# Editing a nanobody against an Acinetobacter HTH lysR-type domain-containing protein

The target is an HTH lysR-type domain-containing protein from an unclassified Acinetobacter, possibly just one domain of it.

Target sequence: MDRNLQFLAPLNGINEKRLRYFYTVMMFGSMRKAADILNIEQSAMSRQIQLFESELKINLFKRKGRHIIPTEAAYLVLEYFKENKNRENELFDSLT

Starting nanobody, numbered sequentially along the chain: EVQLVESGGGLVQAGGSLRLSCVASGITISNGAMAWYRQPPGNERDWVATIFDGSTYYADSVKGRFTVSRDNAKNTLYLQMNSLEPEDTATYYCWDEDNIIWGQGTLVTVSS

Computed backbone of the complex, before any changes:
């Protein structure tokens, strides 16, 4: 049985705002830089990531010293975001 | 179909330099964010640098030594790595925001 299969299961009903926050942290490599890009406080960004992890019941980041690094689950969530973006593009193309 | 291919990795002595390339095909690299990540042996992938809307962003560990840039005419993302240190040893991956796609990676080994 593959380890951590549980982290793959519960992506239905994902909060779009928190997914965007997570995506921005992945893109810019830190809570601080992501918060700056989204024009919010770093503490608000950190809270939104914690809420997203709680919502998904998985750990997306782990602490290494004063830095965070993505877990394997974080990369799987990125793939989910890609799939959703592709589906949206396909729908929009069909409407035009 | 969309594809990113990294190249330019290799063995280099500490203090040396390398330039990595990430060639995109099936898309035009544009206004979206593109990033470099690296995965040291036995560790998780971690963020290195991002270019977005003409601005560049760097991890603290590489700031001042690495430079990310983009050449639209060649559809290529670059990472210039100077003053390399053994802790920079890793497989380097490029990543494209618009398509959420990774390259296959290029190995950089820095000997002491």
């Amino acid at each position: 049985m593959d380890r951590n299969l549980q982290f793959l299961a519960p992506l239905n009903g994902i909060n779009e705002k928190r997914l965007r926050y997570f995506y921005t942290v992945m893109m810019f490599g830190s809570m601080r830089k992501a918060a700056d890009i989204l024009n919010i406080e770093q503490s608000a960004m950190s809270r939104q990531i914690q809420l997203f992890e709680s919502e998904l019941k998985i750990n997306l980041f782990k602490r290494k010293g004063r830095h965070i690094i993505p877990t394997e689950a974080a990369y799987l969530v990125l793939e989910y975001f890609k799939e959703n973006k592709n589906r949206e593009n396909e729908l929009f193309d069909s409407l035009t | 179909e969309v594809q990113l291919v990294e190249s330019g990795g290799g063995l280099v002595q500490a203090g040396g330099s390398l330039r990595l390339s990430c060639v995109a095909s099936g898309i035009t690299i544009s206004n979206g964010a593109m990033a470099w990540y690296r995965q040291p042996p036995g560790n998780e992938r971690d963020w290195v640098a991002t270019i977005f809307d003409g601005s560049t962003y760097y991890a603290d560990s590489v700031k001042g030594r690495f430079t990310v840039s983009r050449d639209n005419a060649k559809n290529t993302l670059y990472l210039q790595m100077n003053s390399l240190e053994p802790e920079d040893t890793a497989t380097y991956y490029c990543w494209d925001e618009d398509n959420i796609i990774w390259g296959q990676g290029t190995l950089v080994t820095v000997s002491s």

All structures and outcomes here came from a prediction model rather than measurement, so real binding may differ.

## Candidate 1: Tyr57Ala and Asp98Lys

The starting nanobody was the first baseline. Its CDR2 residue Tyr57 lay against target Phe28 and Ile37, while the backbone of Asp98 in CDR3 hydrogen-bonded to target Lys85. Replacing them with alanine and lysine gave a predicted loss, and both edits were dropped.

The complex could not be modelled reliably. Alanine offers little hydrophobic surface, and a lysine could repel target Lys85, but the two effects could not be separated.

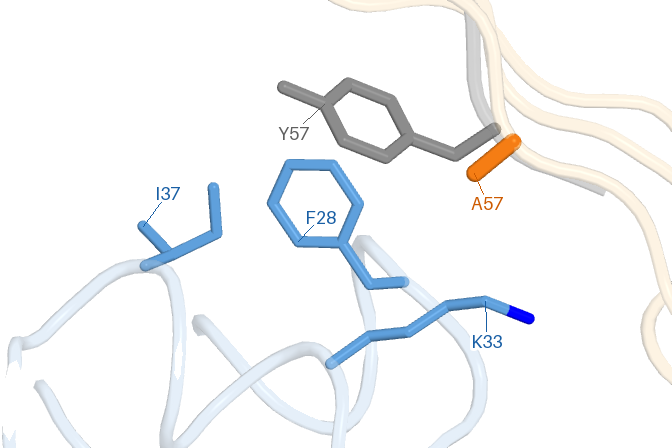
Tyr57Ala near target Phe28, Lys33 and Ile37, with the old side chain in gray, the new one in orange and target residues in blue. Dashes in these pictures mark polar contacts in a single prediction; the text goes by what most predictions agree on, which may be fewer bonds.

## Candidate 2: Thr50Leu and Tyr57His

Both edits fell in CDR2. Thr50 hydrogen-bonded to the backbone of target Met27 and touched target Phe28, which Tyr57 also contacted along with Ile37. The pair brought a predicted loss, leaving the baseline unchanged.

Its placement on the target was uncertain. Leucine has no hydroxyl for hydrogen bonding, and histidine is smaller and more polar than tyrosine. Either edit may have contributed.

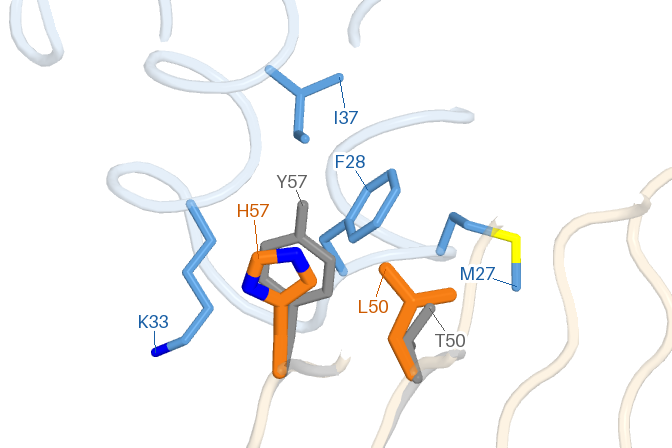
Tyr57His and Thr50Leu laid onto the baseline's pose, with target Met27, Phe28, Lys33 and Ile37.

## Candidate 3: Glu97Arg

Glu97 in CDR3 hydrogen-bonded to target Tyr23 and rested against both that residue and Met27. Reversing its charge produced a predicted gain, and Glu97Arg entered the baseline.

Arg97 kept only the Met27 contact. Elsewhere, the binder's Trp95 reached target Met26 and its Trp102 reached target Leu78. The glutamate's hydrogen bond was evidently dispensable, and the benefit may have come from better seating of those tryptophans on hydrophobic surface.

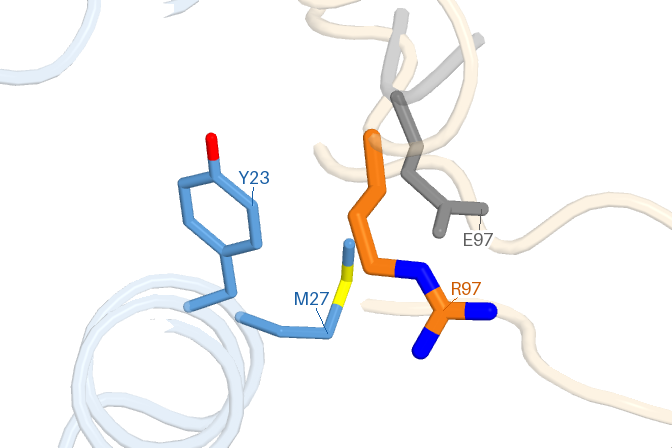
Glu97Arg beside target Tyr23 and Met27.

## Candidate 4: Gly54Asn and Asp98Thr

Gly54 in CDR2 had no consistent contact with the target, and Asp98 now only grazed target Lys85. Changing them to asparagine and threonine led to a large predicted loss. Neither edit was kept.

No dependable binding arrangement emerged. The sparse original contacts did not explain this, and neither edit could be singled out.

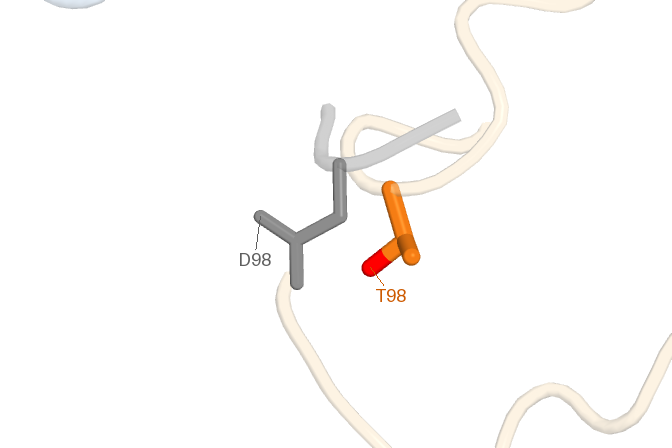
Asp98Thr, with no target residue close enough to be drawn.

## Candidate 5: Phe52Tyr

This edit added a hydroxyl to Phe52, a CDR2 residue lying against target Phe28 and Ile37. Predicted binding was essentially unchanged, so the baseline kept phenylalanine.

Tyr52 still met Phe28 but not Ile37, and the binder's Trp102 lost target Leu78. The shared aromatic ring probably preserved the main interaction, with no evident benefit from the hydroxyl.

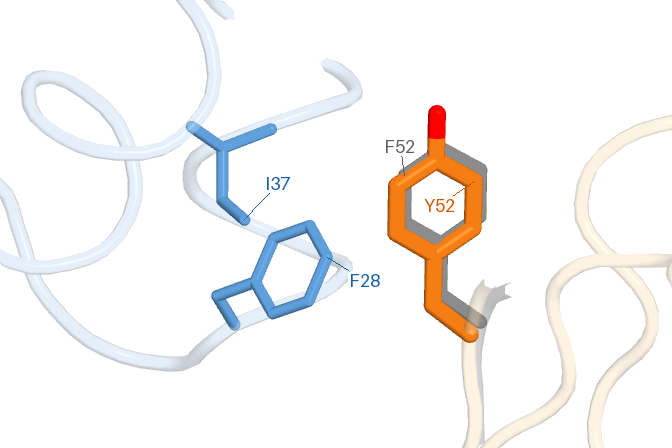
Phe52Tyr with target Phe28 and Ile37.

## Candidate 6: Gly54Asn and Arg97Val

Gly54 still lacked a lasting target contact, while Arg97 leaned on target Met27. Asparagine and valine at these positions yielded a large predicted gain, and both joined the baseline.

Asn54 stayed clear of the target, and Val97 retained Met27. Framework Tyr37 gained packing against target Met26, although the binder's Tyr58 lost its backbone hydrogen bond to target Lys33 and Trp102 lost target Leu78. A compact, nonpolar valine plausibly suited the methionine better than a long, charged arginine. Asparagine might also have influenced the CDR2 loop, so the credit belonged to the pair.

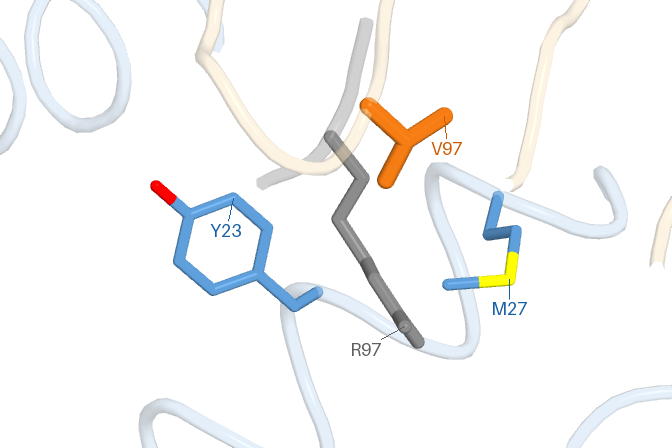
Arg97Val beside target Tyr23 and Met27.

## Candidate 7: Ile100Thr

Ile100 in CDR3 nestled among target Tyr23, Leu78 and Lys82. A large predicted loss followed its change to threonine, and the edit was discarded.

The model could not place this nanobody with confidence. Threonine shares isoleucine's branching but is shorter and polar. It probably made a poor partner for a patch formed by an aromatic ring, a leucine and the hydrocarbon stem of a lysine.

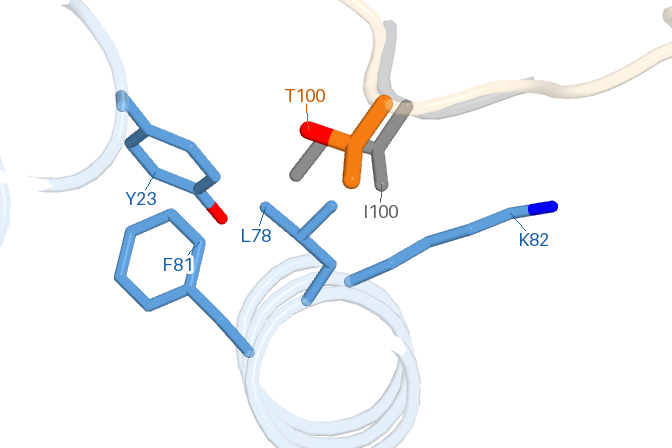
Ile100Thr among target Tyr23, Leu78, Phe81 and Lys82.

## Candidate 8: Tyr57Phe

This edit removed only the hydroxyl from Tyr57, whose contacts were target Phe28 and Ile37. The result was a large predicted loss, so tyrosine stayed.

The binding geometry became unreliable. No hydrogen bond from that hydroxyl had been identified, and the contacts left the size of the effect unexplained.

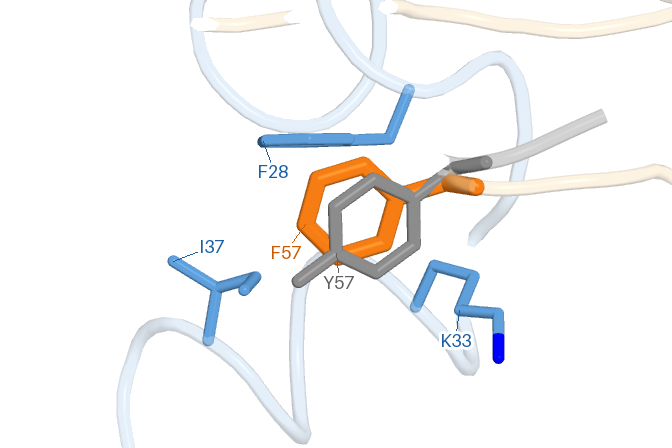
Tyr57Phe with target Phe28, Lys33 and Ile37.

## Candidate 9: Ile101Leu

Ile101 in CDR3 only brushed target Lys82. Swapping it for its isomer leucine caused a large predicted loss, and the baseline stood.

Leu101 made no consistent target contact, but the interface shifted around it. Three framework interactions disappeared: Tyr37 with target Met26, Glu44's packing against target Lys62, and Arg45's backbone hydrogen bond to target Tyr75. The binder's Asp60 gained a salt bridge to target Arg32 and Asn99 a backbone hydrogen bond to target Lys82, while binder Lys63 approached the like-charged target Lys33. Moving the side chain's branch point may have altered CDR3 and the way the whole nanobody sat.

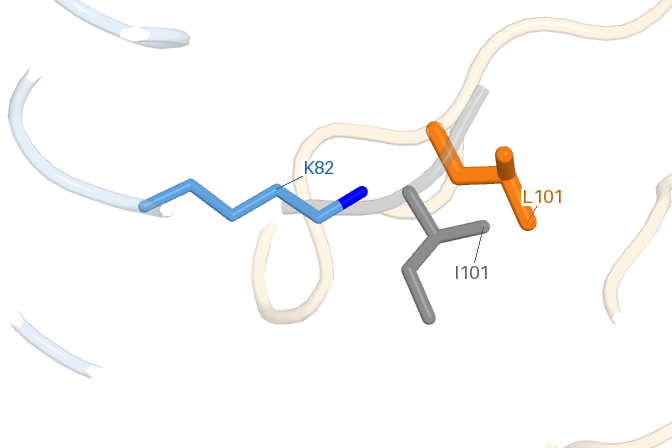
Ile101Leu near target Lys82.

## Candidate 10: Tyr57Val

Tyr57, still against target Phe28 and Ile37, was replaced with the much smaller valine. This made little predicted difference and was not adopted.

Val57 held on to Phe28 and traded Ile37 for target Lys33. Neither a ring nor a hydroxyl therefore seemed essential here. Since phenylalanine had fared so poorly, no simple rule of size or hydrophobicity accounted for this position.

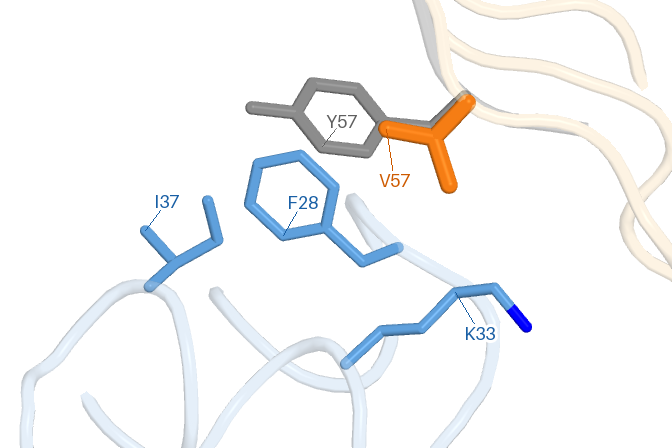
Tyr57Val with target Phe28, Lys33 and Ile37.

## Candidate 11: Tyr58Leu

Tyr58 in CDR2 had only a marginal contact with target Lys33. With leucine in its place, the prediction held about level, and the baseline retained tyrosine.

Leu58 skimmed Lys33 in the same way. The side chain at this position probably contributed little to the interface.

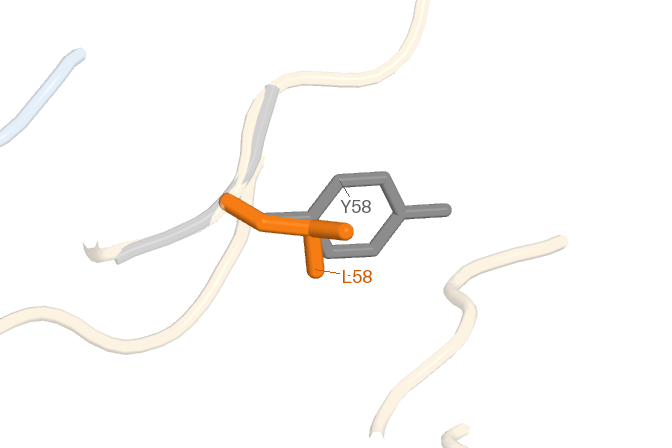
Tyr58Leu, with no target residue near enough to be drawn.

## Candidate 12: Asn54Arg

Asn54 in CDR2 had no regular partner on the target. Introducing arginine there gave a large predicted loss, and the edit was set aside.

Arg54 found no partner either, so direct contacts offered no explanation. An effect on loop shape or charge was possible.

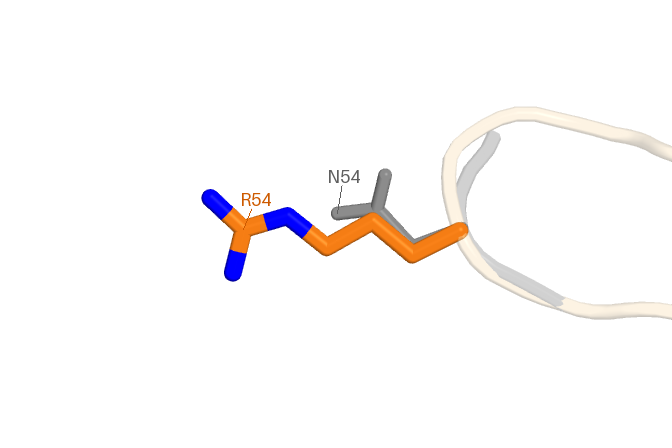
Asn54Arg with the old binder laid onto the new pose and no target residue close enough to be drawn.

## Candidate 13: Asp98Thr

In the current baseline, the backbone of Asp98 hydrogen-bonded to target Lys85. Threonine, now introduced alone, delivered a predicted gain and became part of the baseline.

Thr98 made only light contact with target Tyr23 and Lys85, while the binder's Tyr57 gained target Lys33. These changes did not clearly explain the improvement. The same edit had accompanied Gly54Asn in candidate 4's large predicted loss, when position 97 held arginine. With valine now there, the contrast suggested that its effect depended on its neighbour.

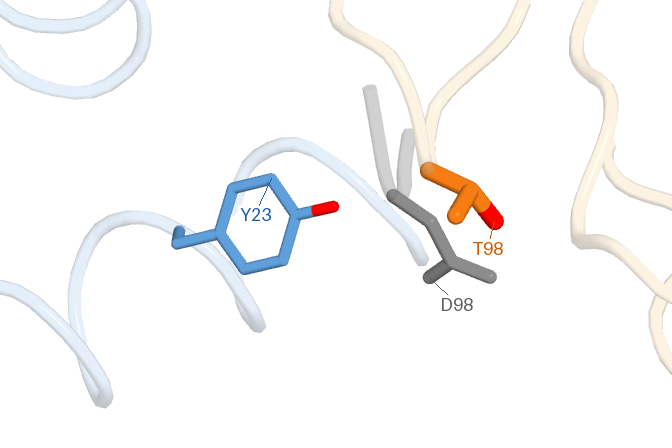
Asp98Thr near target Tyr23.

## Candidate 14: Thr50Ala and Ile100Trp

Thr50 hydrogen-bonded to the backbone of target Met27 and touched Phe28. Ile100 contacted target Tyr23, Leu78, Phe81 and Lys82, with a backbone hydrogen bond to that lysine. Alanine and tryptophan together incurred a large predicted loss, and neither was retained.

The model gave no trustworthy arrangement for the complex. Alanine lacks threonine's hydroxyl, and tryptophan may have been too bulky for isoleucine's site. Their individual shares remained unknown.

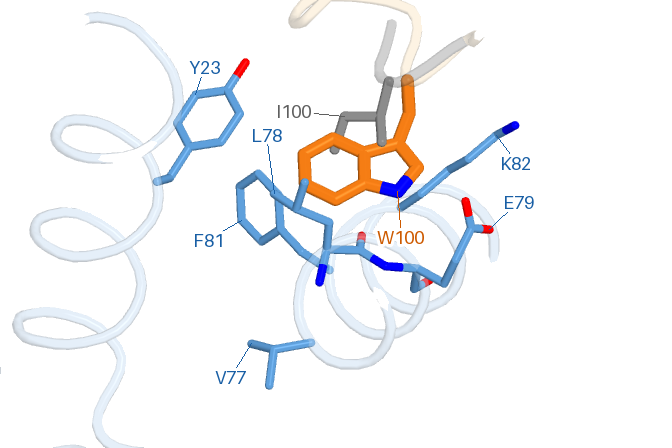
Ile100Trp laid onto the baseline's pose, with target Tyr23, Val77, Leu78, Glu79, Phe81 and Lys82.

## Candidate 15: Val97Ile

Val97 sat against target Tyr23 and Met27, and its backbone hydrogen-bonded to Tyr23. Lengthening it by one carbon resulted in a predicted loss, so valine remained.

Ile97 preserved all those interactions, but the binder's Ala33, Phe52 and Trp95 each lost target Met27. The larger branched side chain may have nudged the methionine away from them. Arginine, though longer, is flexible and may have been accommodated differently.

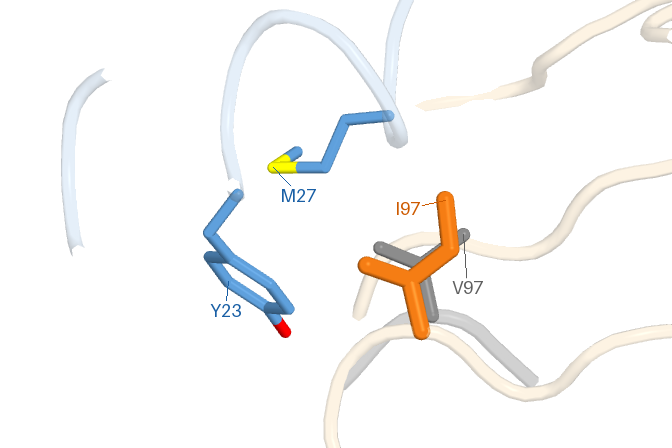
Val97Ile beside target Tyr23 and Met27.

## Candidate 16: Ile100Glu

This edit put a negative charge at Ile100, which lay among target Tyr23, Leu78, Phe81 and Lys82 and hydrogen-bonded to Lys82 through its backbone. It ended in a large predicted loss and was rejected.

The nanobody adopted a different pose, with Glu100 touching target Lys62 and forming a salt bridge to it. As with threonine, a polar side chain probably suited the original hydrophobic patch poorly, and the new ion pair did not compensate.

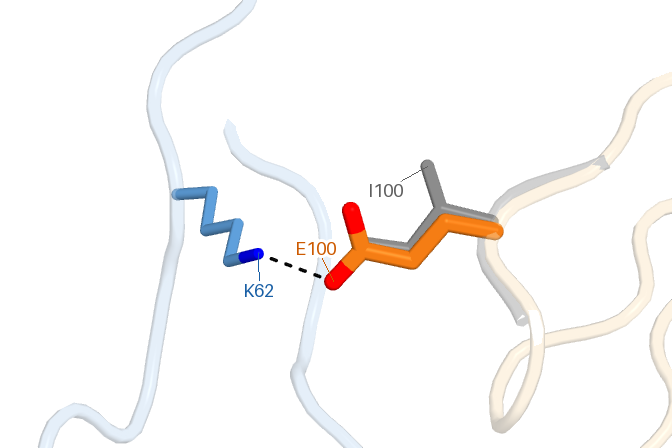
Ile100Glu and target Lys62, with the old binder laid onto the new pose.

## The final design and what the target favors

Candidate 13 was the best overall. It carried Gly54Asn, Glu97Val and Asp98Thr, with a confidently modelled interface and a large predicted gain over the starting nanobody.

Final sequence: EVQLVESGGGLVQAGGSLRLSCVASGITISNGAMAWYRQPPGNERDWVATIFDNSTYYADSVKGRFTVSRDNAKNTLYLQMNSLEPEDTATYYCWDVTNIIWGQGTLVTVSS

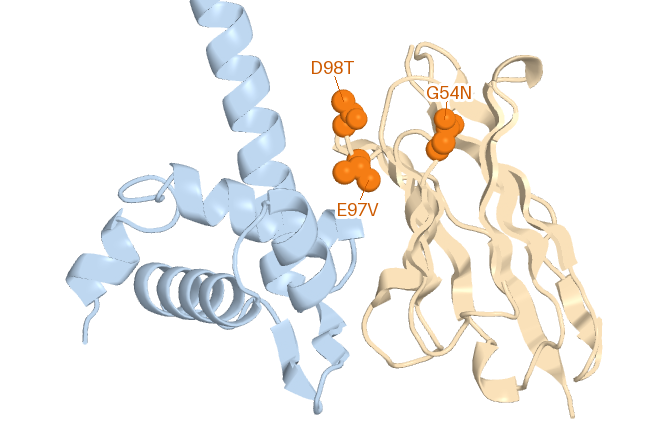
The final complex, with the target in pale blue, the binder in pale orange and the side chains that differ from the start as orange spheres.

The predictions favor close hydrophobic packing along the target's helices. Binder Ile100 fits among target Tyr23, Leu78, Phe81 and Lys82, and compact Val97 shares target Met27 with binder Ala33, Phe52 and Trp95. Target Phe28 is covered by binder Trp47, Thr50, Phe52 and Tyr57. Position 52 accepts either phenylalanine or tyrosine, and position 57 tyrosine or valine.

Polar anchors complete the modelled interface. Binder Tyr37 and Thr50 hydrogen-bond to the backbones of target Met26 and Met27, respectively, binder Arg45 bonds through its backbone to target Tyr75, and binder Glu44 forms a salt bridge with target Lys62. None was tested by a single edit, although both pairs that replaced Thr50 gave predicted losses.

At the margins, the predictions favor Thr98 in the company of Val97 and Asn54, and they favor keeping Ile101. They argue against polar or charged side chains at binder position 100, isoleucine at 97, phenylalanine at 57 and arginine at 54. Even a conservative edit, or one with no direct target contact, can carry a large predicted cost.